User: What surface of the target does this binder cover?

Advisor: The target is a cupin from Alphaproteobacteria. The binder, a nanobody, covers a patch of strands and neighbouring loops that mixes aromatic side chains, charged groups and a run of glycines. All structures and binding effects here come from computation rather than measurement.

User: Here are the sequences, each numbered sequentially, with no antibody numbering scheme.

Target: MTMPTVSLFEQAAELAHAVLADWGAVPEPLGDEISHTSGRILTGGGGQFPESGYWRCTPGSWRCEIARAEFCQFLEGECTYTSDDGEIIEIRGGDTAWFPEGWKGRCDVRRTMGKTYVIL

Starting nanobody: QVQLVESGGGLVQAGGSLRLSCAASRSVNNIYTMGWYRQAPGKQRELVADISIGGGTNYADSVKGRFTIARDNAKNTAYLQMNSLKPEDTAVYYCNAELGGNHGTLLWGQGTQVTVSS

A model of the two together, with the target as the first chain:
């Protein structure tokens, strides 16, 4: 029986400058400027949850429906999440957020976002 | 805007077969899981089957051995082969896709009716 191993992002904030895997444009853009995403998996992925990693998202607006509860540690950027019920959440680098499963709304990204995250 | 399109539903006799397709727009990337849910009148929407990008599958107990899910990652398309259909399989079948890295975003199709007559 082998011991489980640790997965590590050394200096995660430096991923803001790294070459990341292309995760494509957001699927439901809401305006002319289309956000593009990229990232790097730390654990899980490929449909295996929990998933953790680093995510980058460029400016644009997009429809967001949260399928699984998610912990986010934002490291850079500026964006606004607006729920379908009208709740407005401003996010900047340094903010920590928990998105419950079933949250629905939109995201308006003004400065490129970078976060580490865990999707349960 | 709808990014998933279902097809293949219809009316079929009990014991018959149907094949559902769900095609995601080419602009949708990073699809981890595709699957089908169904909703019969007066009932809650329930999972029928799903398939991960790596090929792992899950099936509801009520359809195991009768339904087979597959996906073609190059075409962003999933297929549900439904054999030995029963009247209790009658429902609107909804495709969904779960995207990775995008807050676990879940996309839904508009649904396709499957009706199984006795």
């Amino acid at each position: 029986m082998t011991m489980p191993t640790v997965s590590l992002f050394e200096q995660a904030a430096e991923l803001a400058h790294a070459v990341l895997a292309d995760w494509g444009a957001v699927p439901e853009p809401l305006g002319d400027e289309i956000s593009h995403t990229s990232g790097r998996i730390l654990t899980g992925g490929g449909g295996q949850f929990p998933e953790s990693g680093y995510w980058r998202c460029t400016p644009g607006s997009w429809r967001c429906e949260i399928a699984r509860a998610e912990f986010c540690q934002f490291l850079e950027g500026e964006c606004t999440y607006t729920s379908d019920d009208g709740e407005i959440i401003e996010i900047r680098g340094g903010d920590t957020a928990w998105f419950p499963e079933g949250w629905k709304g939109r995201c308006d990204v003004r400065r490129t976002m970078g976060k580490t995250y865990v999707i349960l | 805007q709808v990014q998933l399109v279902e097809s293949g539903g219809g009316l079929v006799q009990a014991g018959g077969s149907l094949r559902l397709s769900c095609a995601a727009s080419r602009s949708v990337n990073n699809i981890y899981t595709m699957g089908w849910y169904r909703q019969a009148p007066g009932k809650q929407r329930e999972l029928v089957a799903d398939i991960s990008i790596g090929g792992g599958t899950n099936y509801a107990d009520s359809v195991k051995g009768r339904f087979t899910i597959a996906r073609d990652n190059a075409k962003n398309t999933a297929y549900l082969q439904m054999n030995s259909l029963k009247p209790e399989d009658t429902a609107v079948y909804y495709c969904n896709a779960e995207l990775g890295g995008n807050h676990g975003t879940l996309l839904w199709g508009q649904g396709t009716q499957v009706t199984v007559s006795s």

What does S27Q in the binder's CDR1 do?

Advisor: It is predicted to destabilize the complex. Ser27 has no lasting contact with the target, and the glutamine variant cannot be placed reliably, so the contacts leave the loss unexplained.

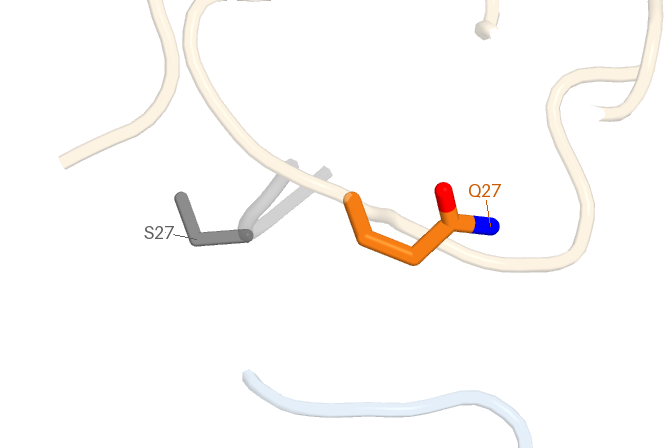
S27Q laid onto the earlier pose, old side chain gray and new one orange, with no target residue (blue in other close-ups) near enough to draw. Here and below, any dashes link polar atoms that lie close in one sampled model; only those that persist from model to model count as bonds in the text.

User: What about Y32W/G101R/T105D?

Advisor: Predicted affinity falls. Tyr32 in CDR1 lies against the target's Gly45 to Gly47 and hydrogen bonds to its Glu51. In CDR3, the Gly101 backbone bonds to target Trp55, while Thr105 only grazes the surface. Losing the tyrosine hydroxyl or crowding position 101 could hurt, but the variant's pose is too uncertain to tell.

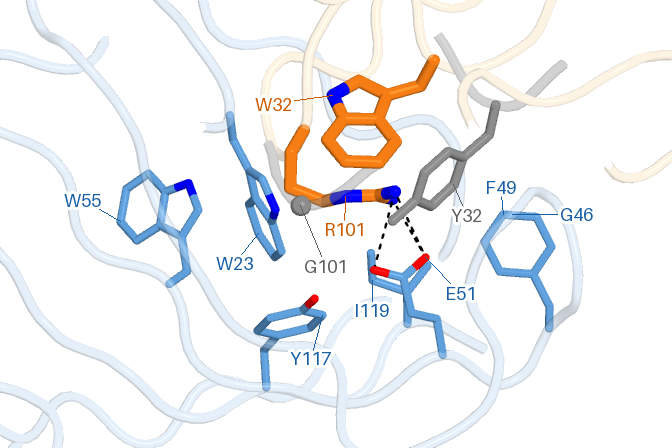
G101R and Y32W with target Trp23, Gly46, Glu51 and Trp55.

User: And H103G alone, in CDR3?

Advisor: The calculation disfavors it. His103 nestles among target Trp62, Cys64, Ile66 and Phe99, hydrogen bonding to the target's Glu70, Tyr81 and Lys115. No dependable pose emerges with glycine, which presumably loses both the packing and the polar bonds of the ring.

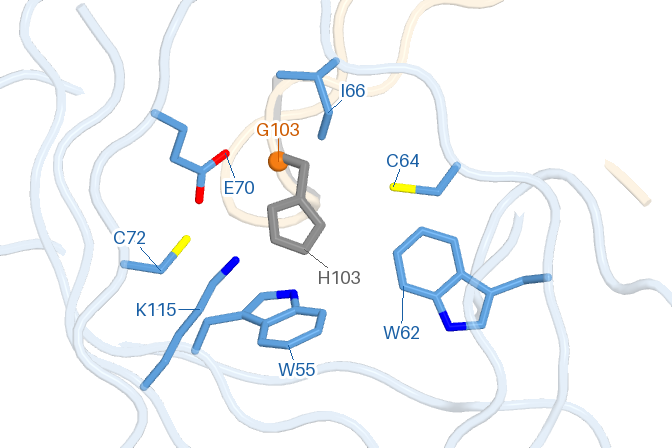
H103G with target Trp62, Ile66, Glu70 and Lys115.

User: How does the trial of N29L/G56S/G104N go?

Advisor: Predicted affinity rises, making this the best design so far. Asn104 keeps the glycine's backbone bond to target Ala67, adds hydrogen bonds to the target's Arg68 backbone and Glu70, and rests against its Ile119. An amide suits such polar partners, so it plausibly contributes, though no mutation is tested alone. Leu29 keeps target Trp23 but loses Gly24, and position 56 in CDR2 still has no steady contact.

The pose also shifts. Binder Asn102 now packs against target Trp23, Trp55 and Tyr117, while binder Asn30 and Ile53 lose their contacts.

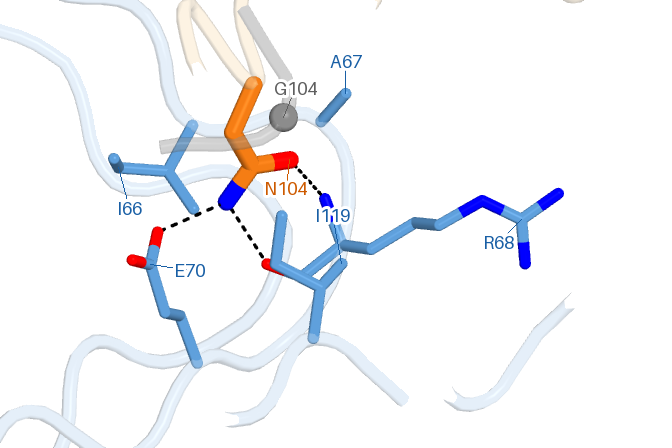
G104N with target Ala67, Arg68, Glu70 and Ile119.

User: With those carried forward, what does Y32A/G101Q/T105N do?

Advisor: It is predicted to destabilize the complex greatly, and no trustworthy pose remains. Alanine cannot replace Tyr32's packing on target Gly46, Gly47 and Phe49, or its bond to Glu51. Thr105's bond to the target's Glu65 backbone is also at risk, whereas Gly101 only brushes target Trp23.

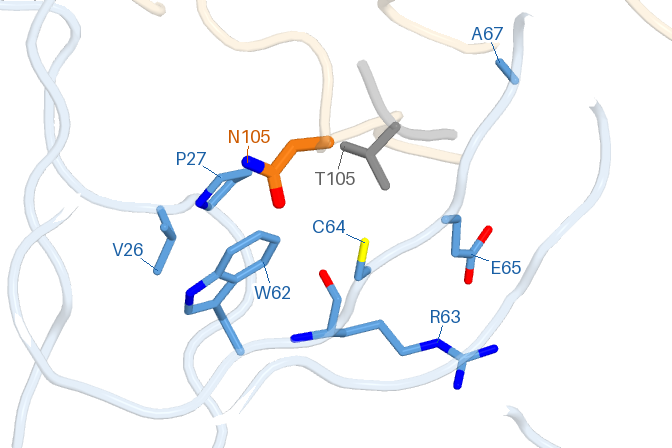
T105N with target Pro27, Trp62, Glu65 and Ala67.

User: What about G101D by itself?

Advisor: The calculation favors it, and it joins the best design so far. Aspartate grazes target Trp23 just as glycine does, so the benefit may be indirect, perhaps through restricting the loop's shape. Binder Asn102 gains hydrogen bonds to target Trp23 and Glu51, and Tyr32 trades its Glu51 bond for one to the target's Gly47 backbone. Binder Leu29 leaves target Trp23, and binder Glu98 stops packing on target Arg68.

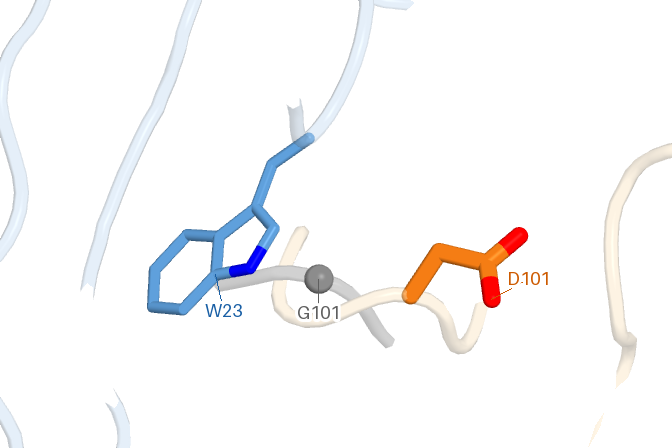
G101D beside target Trp23.

User: And V28I/T33I/E98Y on top of that?

Advisor: These are predicted to stabilize the complex, and all three enter the best design so far. In CDR3, Glu98's salt bridge to target Arg68 gives way to a tyrosine lying against the target's Phe49, Ala67 and Arg68. A ring can cover both aromatic and arginine surfaces, which may outweigh the lost charge pair, although the mutations are not separated. In CDR1, Ile33 lightly touches target Gly47 and Phe49, and position 28 still has no steady partner.

Elsewhere, binder Gln1 meets target Glu28 and Ile53 regains target Gly46. Tyr32 regains target Gly45 but loses Phe49 and the Gly47 bond.

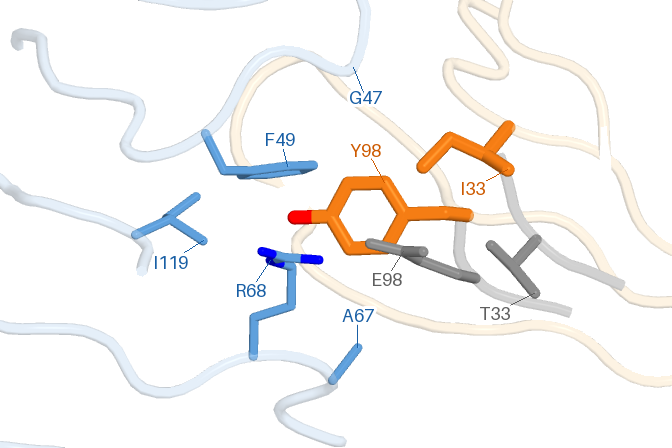
E98Y and T33I with target Gly47, Phe49, Ala67 and Arg68.

User: How does I53V/Y98D/T105S fare?

Advisor: Predicted affinity falls sharply. The variant's placement is unreliable, but each side chain shrinks. Aspartate lacks the ring that covers target Phe49, and valine may fall short of target Gly46. Serine keeps a hydroxyl, so the bond to the target's Glu65 backbone could survive.

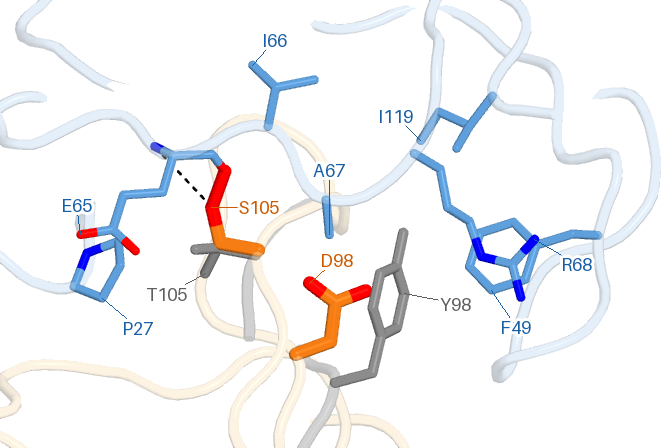
Y98D and T105S with target Phe49, Glu65, Ala67 and Arg68.

User: What about Y98D/D101A/T105L?

Advisor: This set is strongly disfavored by the calculation, with no credible pose. Besides removing the Tyr98 ring, it trims Asp101, which by now packs on target Trp23, and puts a nonpolar side chain where Thr105 bonds to target Glu65. Any of these could matter.

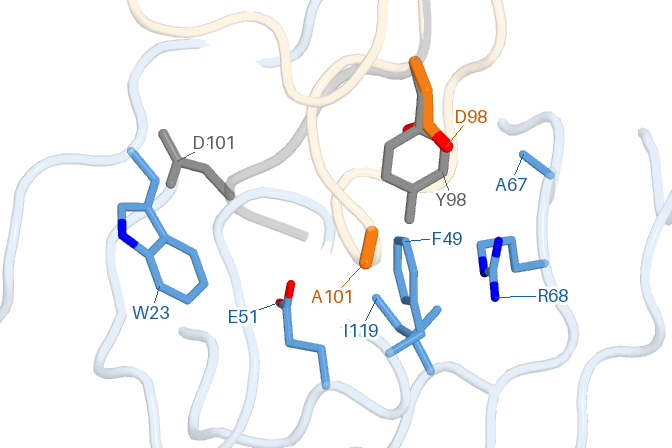
Y98D and D101A laid onto the earlier pose, with target Trp23, Phe49, Ala67 and Arg68.

User: And L29F/Y98E/D101G?

Advisor: A large drop in affinity is predicted. Glu98 restores the salt bridge to target Arg68 but loses the tyrosine's packing, and Gly101 only skims target Trp23 and Trp55. Phe29 reaches target Pro27, where leucine has no steady contact. That gain and the salt bridge apparently cannot offset the losses, which include binder Ile53's contact with target Gly46.

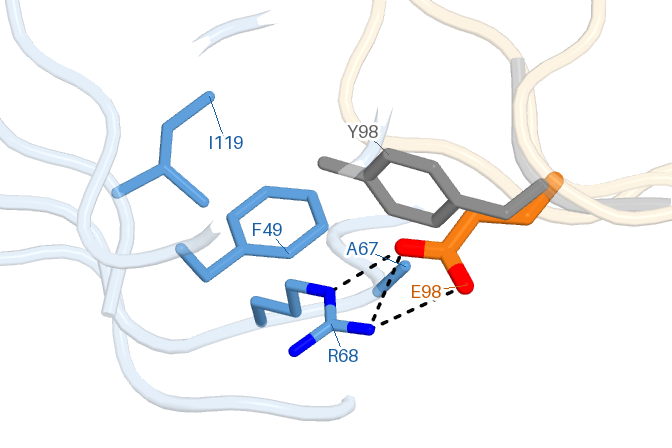
Y98E with target Phe49, Ala67, Arg68 and Ile119.

User: What happens with Y32R/D101N/N102I?

Advisor: The complex is predicted to be much less stable, and the binder's position becomes uncertain. Isoleucine cannot make Asn102's current hydrogen bond to target Glu70. Position 101 loses its charge, and a flexible arginine may cover the target's glycines less well than Tyr32's flat ring.

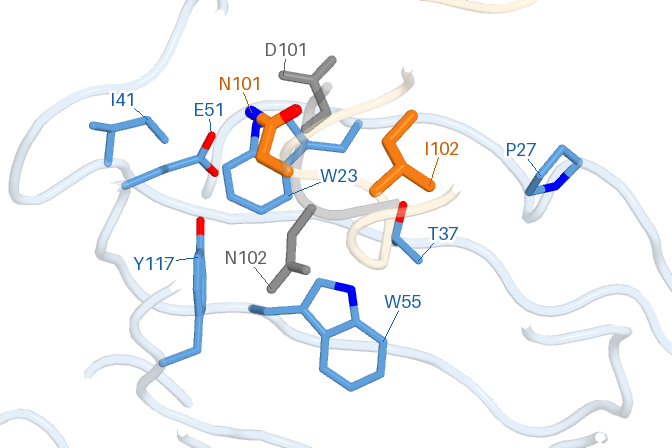
N102I and D101N with target Trp23, Glu51, Trp55 and Tyr117.

User: What does N104Y do alone?

Advisor: Predicted affinity falls steeply. Asn104 sits against target Ile119, bonded to the target's Ala67, Arg68 and Glu70. There is no reliable model of the tyrosine there, but its ring is probably too bulky to preserve that arrangement.

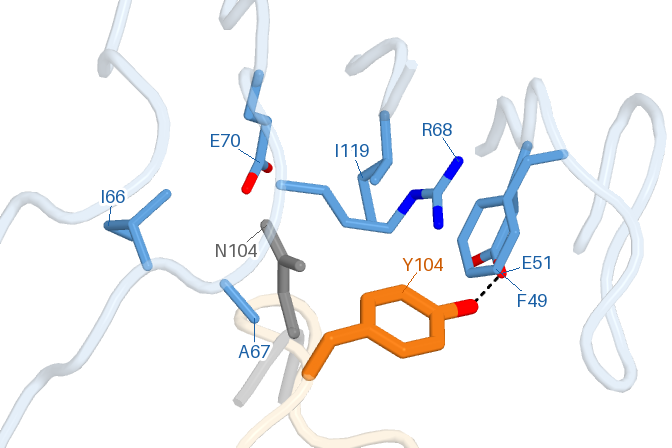
N104Y with target Ala67, Arg68, Glu70 and Ile119.

User: How about Y32K/D101W/L106Y?

Advisor: The calculation heavily disfavors them and settles on no clear pose. Lysine removes the ring from the target's glycine loop. Larger side chains replace Asp101 against target Trp23 and Leu106 against target Ala67, possibly crowding CDR3.

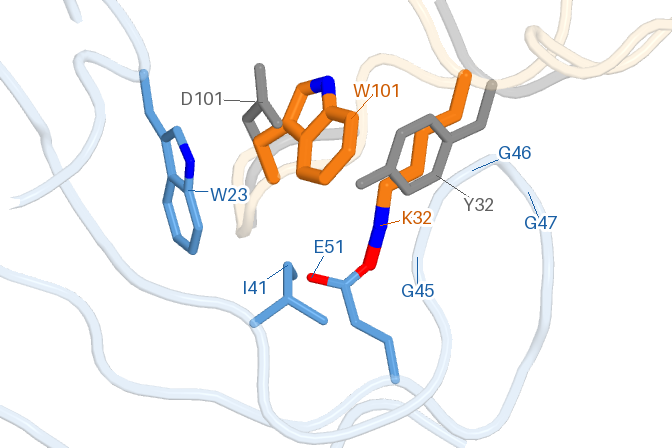
Y32K and D101W with target Trp23, Gly45, Gly46 and Gly47.

User: And the trial of Y32G/Y98I/N104L?

Advisor: It is predicted to destabilize the complex severely. The pose is unresolved, but both tyrosine rings are gone, from the target's glycines and its Phe49. Leucine is close to Asn104 in size, yet its side chain cannot hydrogen bond to target Glu70.

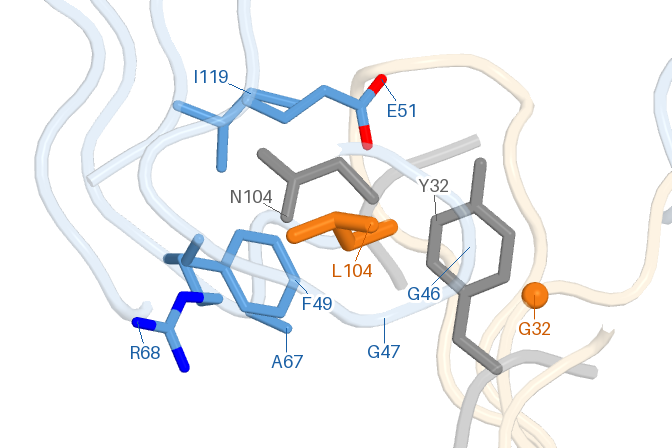
N104L and Y32G with target Gly46, Gly47, Arg68 and Ile119.

User: What about Y32H/L99R/N102P?

Advisor: Predicted affinity falls a long way, leaving no convincing pose. Histidine offers the target's glycines a smaller ring, and arginine brings charge to Leu99's nonpolar contact with target Pro27. Proline removes the amide bonded to target Glu70 and may distort CDR3.

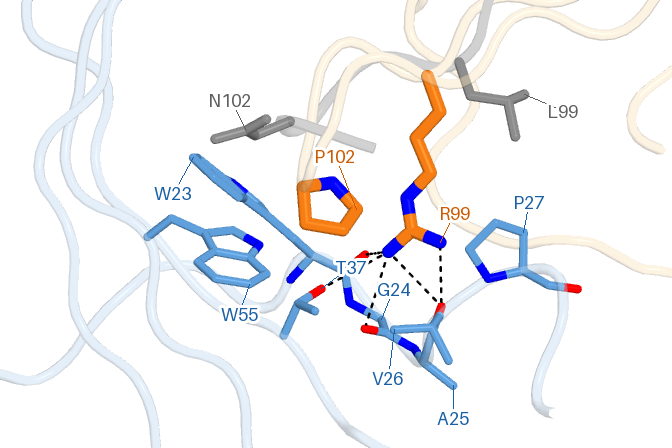
N102P and L99R with target Trp23, Pro27 and Trp55.

User: How does L29N/D101G/N102H fare?

Advisor: It is disfavored by the calculation. His102 keeps the asparagine's packing on target Trp23, Trp55 and Tyr117 and its Glu70 bond, adding bonds to the target's Trp55 and Lys115. However, Gly101 only brushes target Trp23, binder His103 loses a bond to that residue's backbone, and position 29 still has no steady contact. Since aspartate alone is favored over glycine, its removal may mask any benefit from histidine.

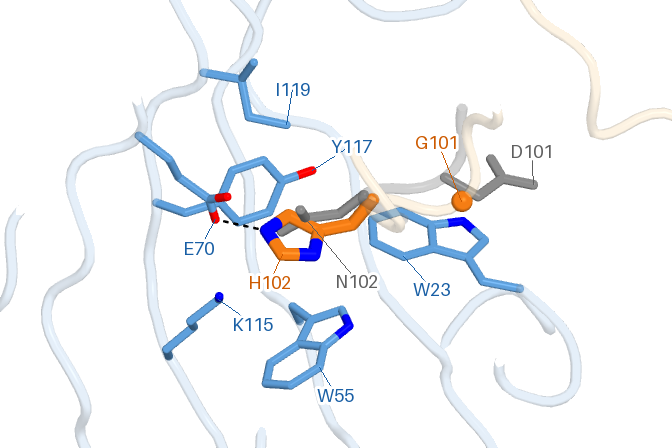
N102H and D101G with target Trp23, Trp55, Glu70 and Lys115.

User: And Y32N/Y98D/N104F?

Advisor: Predicted affinity falls markedly, and the binder cannot be placed with confidence. Small polar groups replace the rings on the target's glycines and Phe49. Phenylalanine lacks Asn104's amide for target Glu70 and, like tyrosine, may be too large.

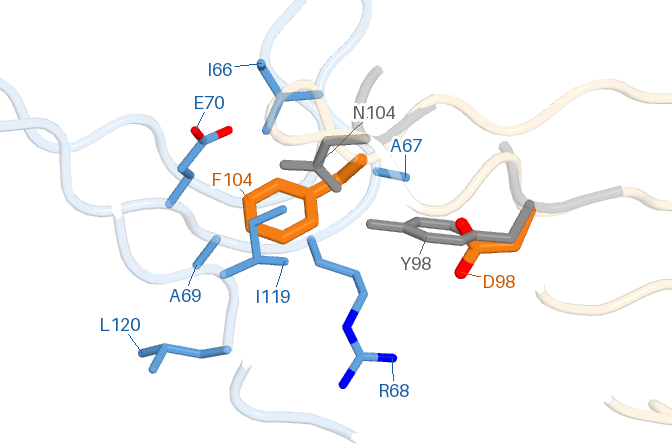
N104F and Y98D laid onto the earlier pose, with target Ala67, Arg68, Glu70 and Ile119.

User: Which design comes out best overall?

Advisor: The one carrying V28I/N29L/T33I/G56S/E98Y/G101D/G104N. Its predicted affinity is far above that of the start, and its modelled interface is moderately confident.

Final nanobody: QVQLVESGGGLVQAGGSLRLSCAASRSILNIYIMGWYRQAPGKQRELVADISIGGSTNYADSVKGRFTIARDNAKNTAYLQMNSLKPEDTAVYYCNAYLGDNHNTLLWGQGTQVTVSS

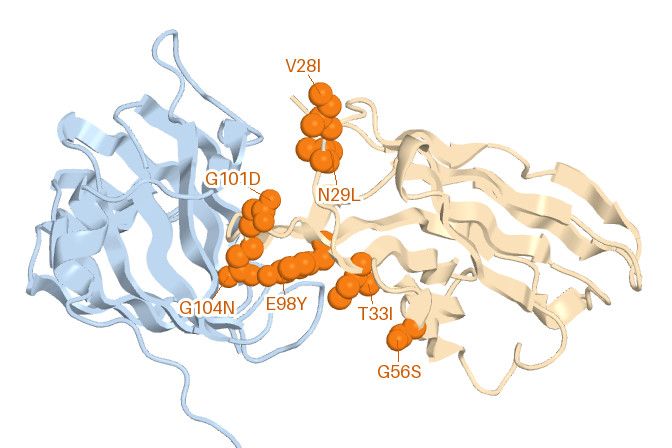
The whole final complex, target pale blue and binder pale orange, with side chains that differ from the start as orange spheres.

User: So what does this target want from a binder?

Advisor: The predictions favor an interface carried mainly by CDR3, with compact polar residues at its centre. Asp101 lies against target Trp23, Asn102 packs among the target's Trp23, Trp55 and Tyr117, and both Asn102 and Asn104 bond to target Glu70. Binder His103, tested only in the starting pose, ends up at target Trp23 and Pro27, and Thr105 bonds to the target's Glu65 backbone.

Around that centre, they favor rings and nonpolar packing: Tyr98 on target Phe49, Ala67 and Arg68, Tyr32 and Ile53 on the target's glycine loop, Leu99 on target Pro27, and Leu106 on target Ala67.

The clearest things to avoid, each tested alone, are tyrosine at binder position 104, glycine at 101 or 103, and glutamine at 27. Replacing Tyr32 or Tyr98 is disfavored every time, but always alongside other mutations, so that advice is less certain.